Nanobody variants against an MmcQ/YjbR family protein

The target is an MmcQ/YjbR family DNA-binding protein from a Chloroflexota bacterium: MTDRSNGHGPSDLAAAVELAVAGLDDVERREAESAVEFARAGRVFAVVEGQSASYRLTPAVARAALGTPDTTPSQRGSDWVTFRPLTLDRFALDRAIAWLESAWRKAAT

The starting nanobody, numbered sequentially along its chain, is: DVQLVESGGGLVQPGGSLRLSCAASESIFGGRGMAWYRQGPGEQRELVAVISRDGSPRYADSVKGRFTISRDNAKNMVYLLMSNLRPEDTAVYYCNRVYKGPWGQGTQVTVSS

Modelled complex:
Amino acid sequence: MTDRSNGHGPSDLAAAVELAVAGLDDVERREAESAVEFARAGRVFAVVEGQSASYRLTPAVARAALGTPDTTPSQRGSDWVTFRPLTLDRFALDRAIAWLESAWRKAAT
Amino acid sequence: DVQLVESGGGLVQPGGSLRLSCAASESIFGGRGMAWYRQGPGEQRELVAVISRDGSPRYADSVKGRFTISRDNAKNMVYLLMSNLRPEDTAVYYCNRVYKGPWGQGTQVTVSS
């Protein structure tokens, strides 16, 4: 786990999100200079960058997410939430994956 | 009232092989990507492999080339064939949807000489 973290390797969060995305249908992956974006039908629904992941969520889910640890509003828009866990324990991983699917479902519309 | 039931774990020597099975209810399995996770002693849960609804697999770097995930949609089964096992593969293995649902009890895999 630690041999890829030297400056430019994927974080544990980024790696977990990337792997989970592979189990979702119809996802377009776009690599940029400092971030990886995931889109469905041309609509970006999740972005991993450094040690954070950002999700485009329904207003209700976004409000709930912002009530949990290590989340902040995102500069990407009012329906986006950024998650930056200090420790990727099982509860943080569960939230990250649940929000990924929720964002993916929202992107279908 | 079927849930997630993992099986096939055991004690093997390094270099050995095991095949894990996961039986899931249709309500958990249907229409979704499935995954195997593992949690080693004193470690956090780790996503090991995923398989999309259409059967396309992906693997964590630590197991790529050694593990094979597969699914049987007609039987609501997911499998993990583990080859060339190493001591660091020692963990309780869990299956679930990629988007998590209720966890099963898992199946213990122990790799020790």

Every structure and binding outcome here comes from computation, not experiment.

1. Problem: Should the nanobody swaps G33S+Y99D+K100I be avoided? Solution: Yes, predicted binding drops, and no reliable pose emerges. Originally, G33 in CDR1 grazes target G23, while in CDR3, Y99 rests against target A98 and E101 and K100 forms a salt bridge with target D94. Removing that positive charge and placing an acid near E101 could both hurt. The starting design remains the incumbent.

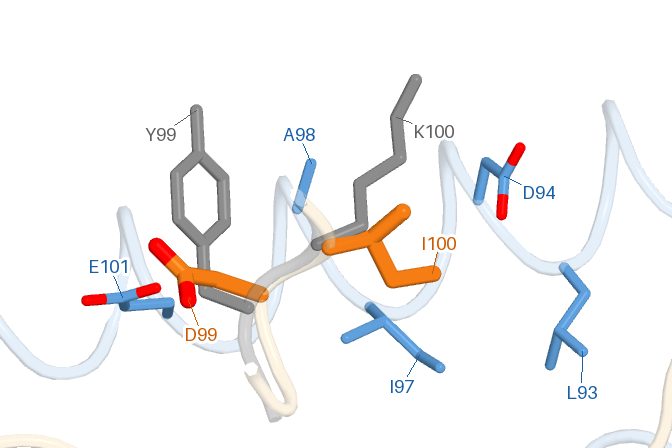
Y99D and K100I, overlaid on the earlier pose near target D94, A98 and E101, with old side chains gray, new ones orange and target residues blue. Here and below, any dashes link polar atoms that lie close in one sampled model; the description keeps to bonds found in a majority of the models.

2. Problem: Does Y99S disrupt association with the target? Solution: Yes, modelled association suffers, and the binder cannot be placed reliably. Serine is probably too small to replace the ring lying against target A98 and E101.

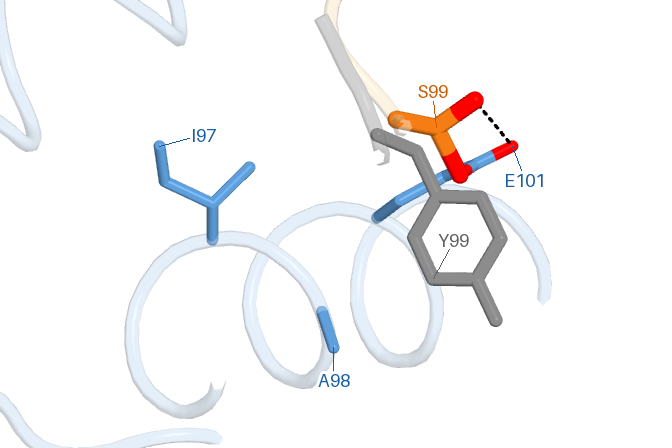
Y99S beside target I97, A98 and E101.

3. Problem: How should R58K+Y59I+Y99F rank against the incumbent? Solution: Far above it in predicted binding, so all three swaps carry forward. F99 leaves target A98 and nestles among target A20, G23, L24, I97, L100 and E101, a largely nonpolar patch that should suit a ring without a hydroxyl. In CDR2, K58 adds target E18 and L19 to arginine's contact with A22, while position 59 still only brushes L19. Binder V98 loses target G23, and binder K100 loses its salt bridge, but the combination outweighs these losses.

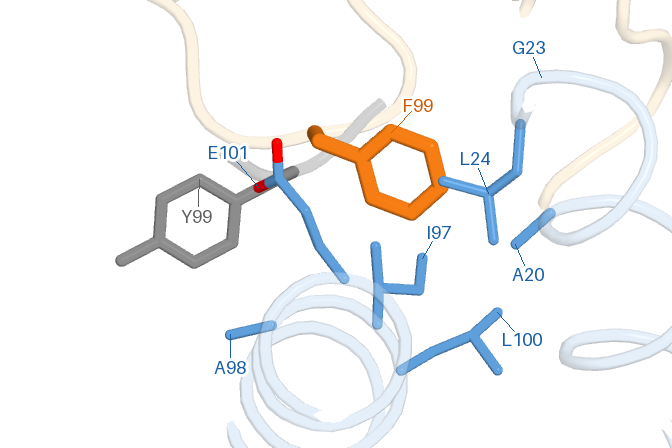
Y99F among target A20, G23, L24, I97, L100 and E101.

4. Problem: Gain, loss or no change from S52Q? Solution: A large predicted loss, with no dependable pose. S52 in CDR2 only skims target A22, and glutamine may be too long to fit there.

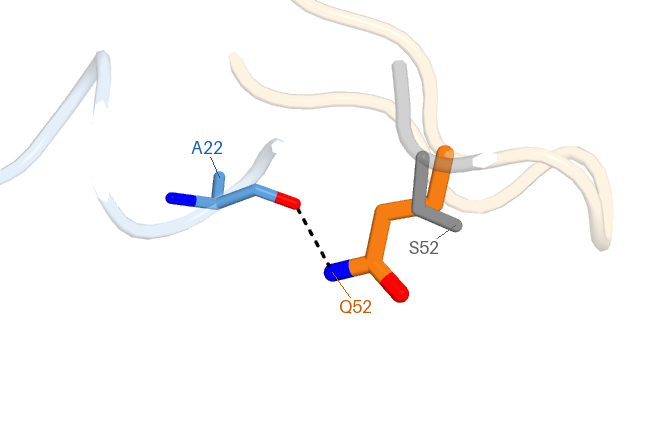
S52Q beside target A22.

5. Problem: Does R53L+I59M+V98Y hold the target more firmly than the incumbent does? Solution: No, far less firmly by prediction, and the pose becomes uncertain. Leucine cannot keep the salt bridge from binder R53 to target D25, and tyrosine may crowd target A20, where V98 sits. I59 has little contact to lose, but no swap is tested alone.

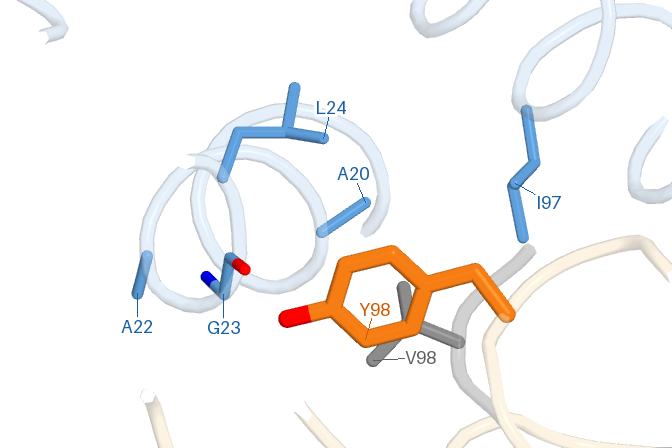
V98Y near target A20, G23 and I97.

6. Problem: Should K58W be avoided? Solution: Yes, predicted binding falls sharply, leaving no trustworthy pose. K58 lies along target E18, L19 and A22. A rigid, bulky tryptophan probably fits that helix poorly, and it offers no positive charge to complement E18.

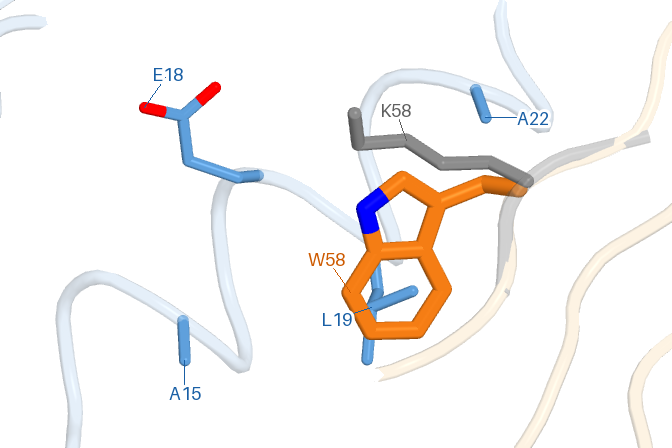
K58W, overlaid on the earlier pose near target E18, L19 and A22.

7. Problem: Does V50I+K58R disrupt association? Solution: Yes, severely in the prediction, with no settled pose. V50 in CDR2 meets target L19 and A22, as does K58, so enlarging both may overfill a shared space. The starting design does dock with R58, so arginine alone need not prevent a fit.

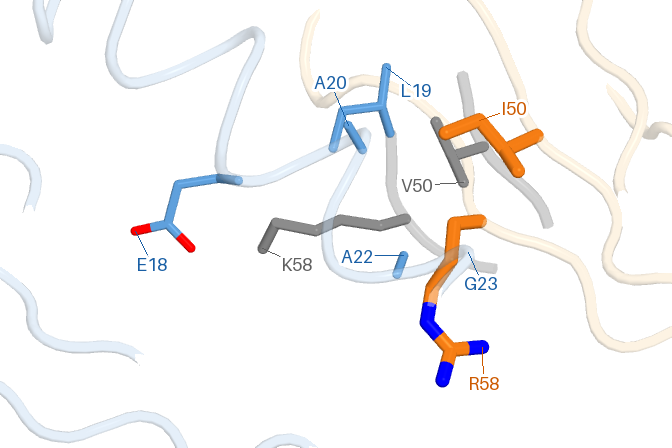
V50I and K58R near target E18, L19 and A22.

8. Problem: Where should G33L+V50W+K58V rank against the incumbent? Solution: Far below it in predicted binding, without a credible pose. Leucine adds bulk near target G23, and tryptophan does so against target L19 and A22. Valine gives up the reach of K58 toward target E18. Any of these could be responsible.

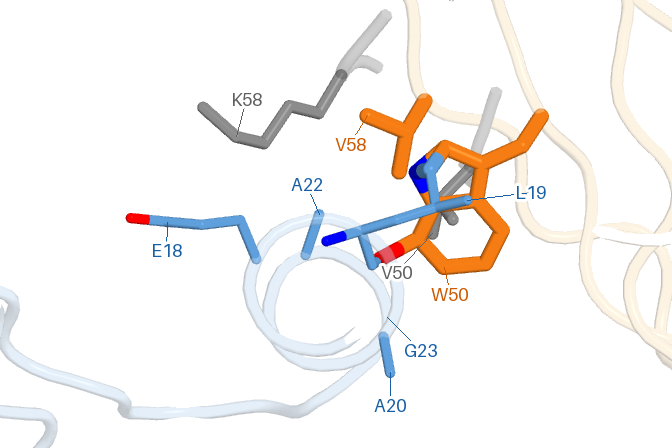
V50W and K58V near target E18, L19 and A22.

9. Problem: Gain, loss or no change from K58R+V98T+F99L? Solution: A large computed loss, and docking is unreliable. Besides changing the lysine beside target E18, this variant puts a hydroxyl against nonpolar target A20 and removes the ring from the patch around target L24 and I97. Poorer hydrophobic contact is a plausible cause.

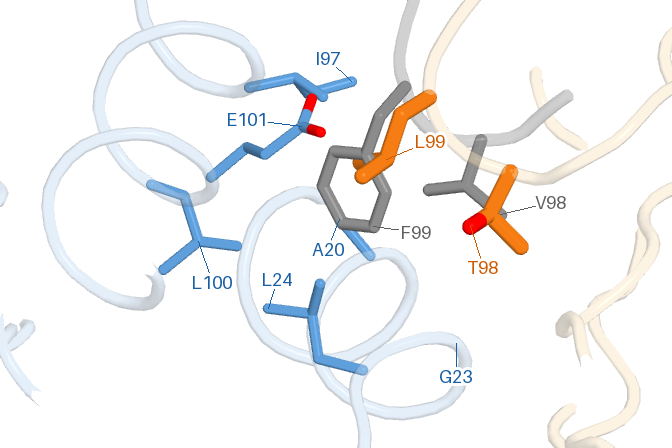
V98T and F99L near target A20, L24 and I97.

10. Problem: Is the target held more firmly with V50F+V98Y+F99W? Solution: No, the predicted hold is much weaker, and no clear pose forms. All three side chains grow where the incumbent already touches the target, around L19, A20 and I97, so crowding seems likely.

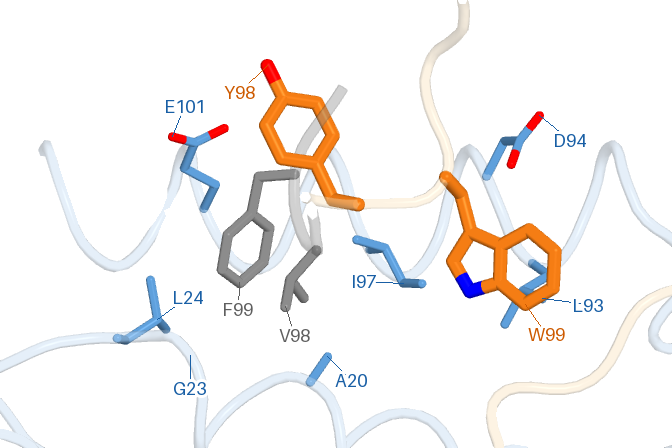
V98Y and F99W, overlaid on the earlier pose near target A20, L24 and I97.

11. Problem: Should S52N be avoided? Solution: No, it boosts predicted binding and joins the incumbent. Where serine barely reaches target A22, asparagine hydrogen-bonds to the backbone of target A22 and L24 and leans on G23. Its amide seems to have the right reach for this helix end, whereas glutamine, one carbon longer, fares badly.

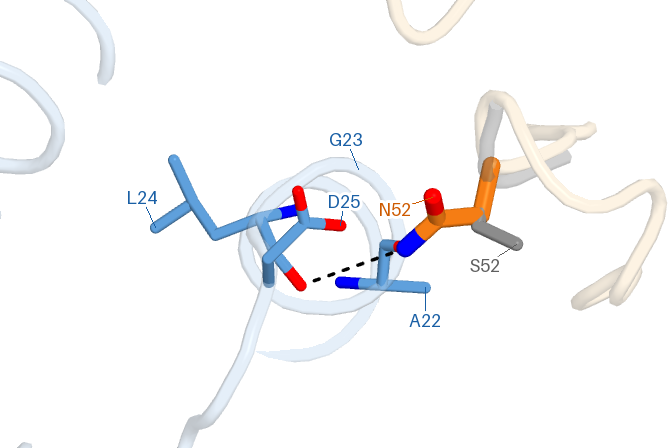
S52N beside target A22, G23 and L24.

12. Problem: Does V50I+K58R+I59R disrupt association? Solution: Yes, modelled association is badly disrupted, and the pose is unresolved. The pair from variant 7 again enlarges the side chains against target L19 and A22. Neither the added N52 nor an arginine at 59, where isoleucine grazes L19, rescues it.

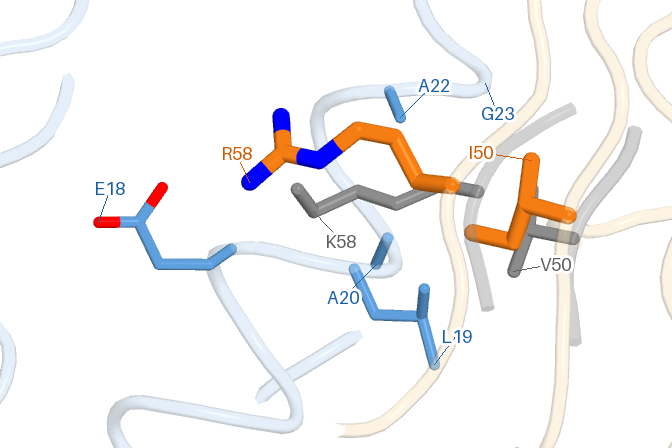
V50I and K58R near target E18, L19 and A22.

13. Problem: How should N52M+F99L rank against the incumbent? Solution: Far below it in predicted binding, with no convincing pose. Methionine cannot reproduce asparagine's hydrogen bonds to the target backbone, and leucine offers less surface than F99 to target L24 and I97. Either could explain the fall.

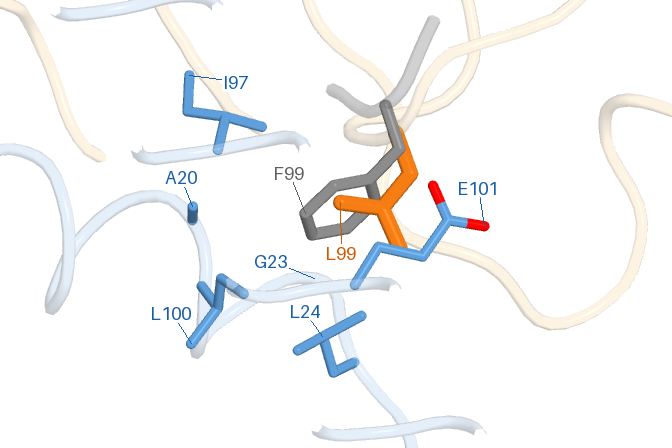
F99L near target A20, G23, L24 and I97.

14. Problem: Gain, loss or no change from I59V+F99Y? Solution: A predicted loss. V59 brushes target L19 just as isoleucine does, but Y99 keeps only target E101, losing A20, G23, L24 and I97. Binder K58 also loses target E18, and although binder R53 gains close contact with target D25, binder R32 now approaches the like-charged target R105. The hydroxyl probably keeps the ring out of the nonpolar patch, echoing variant 3, though neither variant changes position 99 alone.

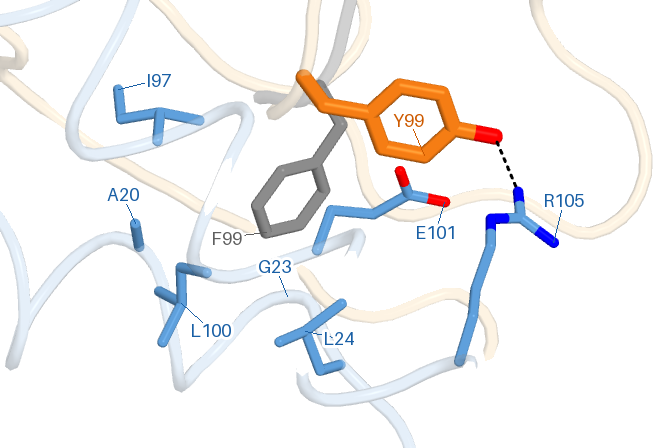
F99Y near target L24, I97, E101 and R105.

15. Problem: Does N52H+V98L give a firmer hold than the incumbent? Solution: No, a weaker one is predicted. H52 still touches target G23 but trades the backbone hydrogen bonds to target A22 and L24 for a bond to D25. L98 keeps valine's contact with target A20, while binder F99 loses G23. The backbone bonds may matter more than their replacement, though leucine could contribute.

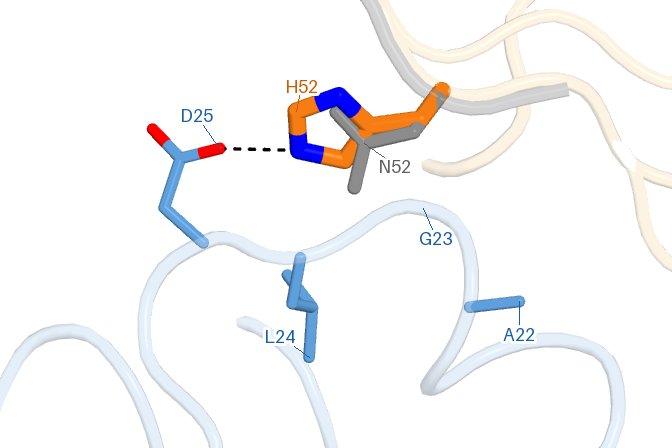
N52H beside target A22, G23, L24 and D25.

16. Problem: Should G30S+R32K be avoided? Solution: No, predicted binding improves, and both swaps enter the incumbent. Neither CDR1 position touches the target consistently before or after, so the contacts do not explain the gain.

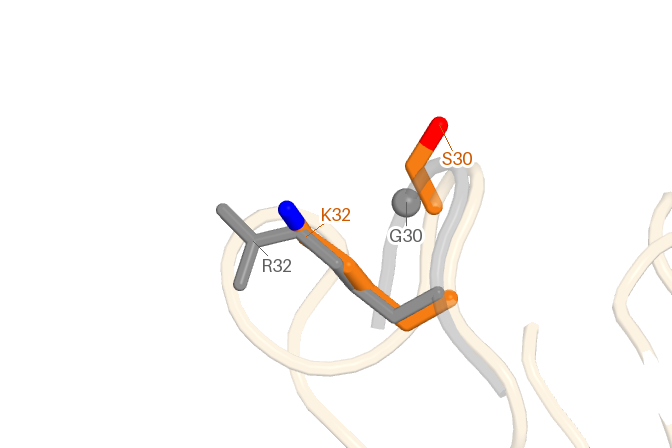
G30S and R32K, with no target residue close enough to draw.

17. Problem: Does V50I+F99I disrupt association? Solution: Yes, predicted association is much poorer, and no pose can be trusted. I50 adds bulk against target L19 and A22, while branched I99 may not match the flat ring's fit against target G23, L24 and I97.

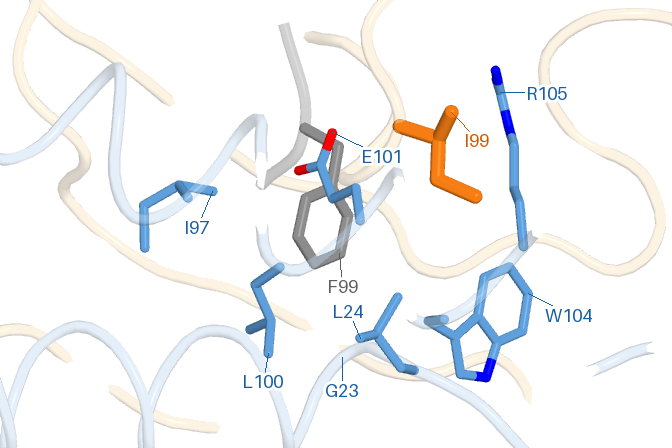
F99I near target G23, L24, I97 and E101.

18. Problem: Where should G33F+K58R rank against the incumbent? Solution: Far below it in predicted binding, with its placement uncertain. Phenylalanine may not fit where glycine skirts target G23, and arginine may disturb lysine's contacts with target E18, L19 and A22. Their effects cannot be separated.

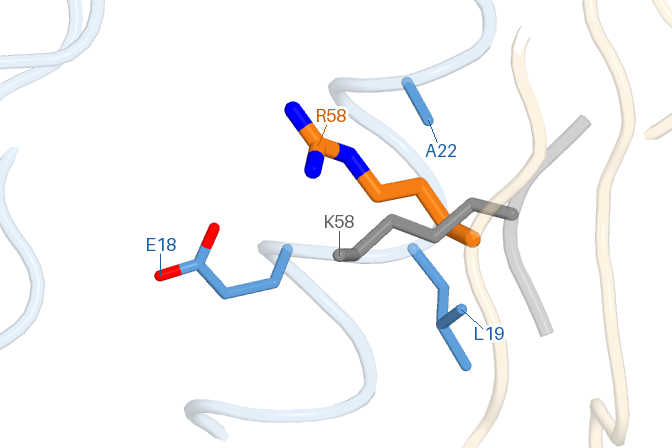
K58R beside target E18, L19 and A22.

The best design overall is variant 16, which carries G30S+R32K+S52N+R58K+Y59I+Y99F and has a confidently modelled interface and far better predicted binding than the start: DVQLVESGGGLVQPGGSLRLSCAASESIFSGKGMAWYRQGPGEQRELVAVINRDGSPKIADSVKGRFTISRDNAKNMVYLLMSNLRPEDTAVYYCNRVFKGPWGQGTQVTVSS

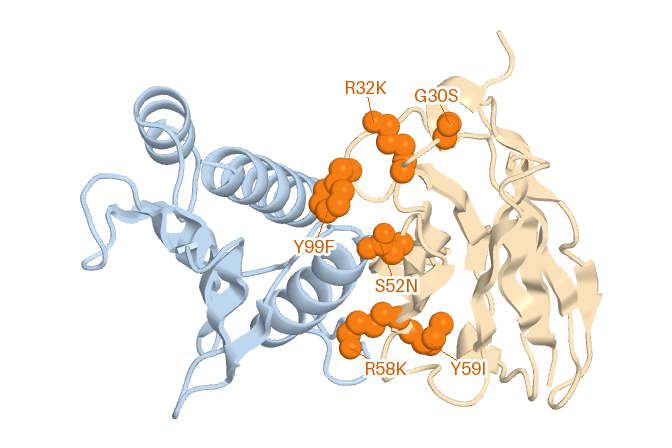
The final complex, with the target pale blue, the binder pale orange and side chains that differ from the start as orange spheres.

What does this target want from a binder? The predictions favor phenylalanine at binder position 99, against target A20, G23, L24, I97 and E101, and asparagine at 52, bonding to the target backbone at A22 and L24. They also favor lysine at 58 along target E18, L19 and A22. The best design retains nonpolar L47, V50 and V98 over the target's L19, A20 and A22 surface, R53 paired with target D25, and framework Q44, which touches target D89 and bonds to the backbone of R90.

The predictions discourage replacing F99 or N52, putting tryptophan at binder position 58, and enlarging binder G33, V50 or V98. Most of those warnings rest on combined swaps, so the blame on any single residue is tentative.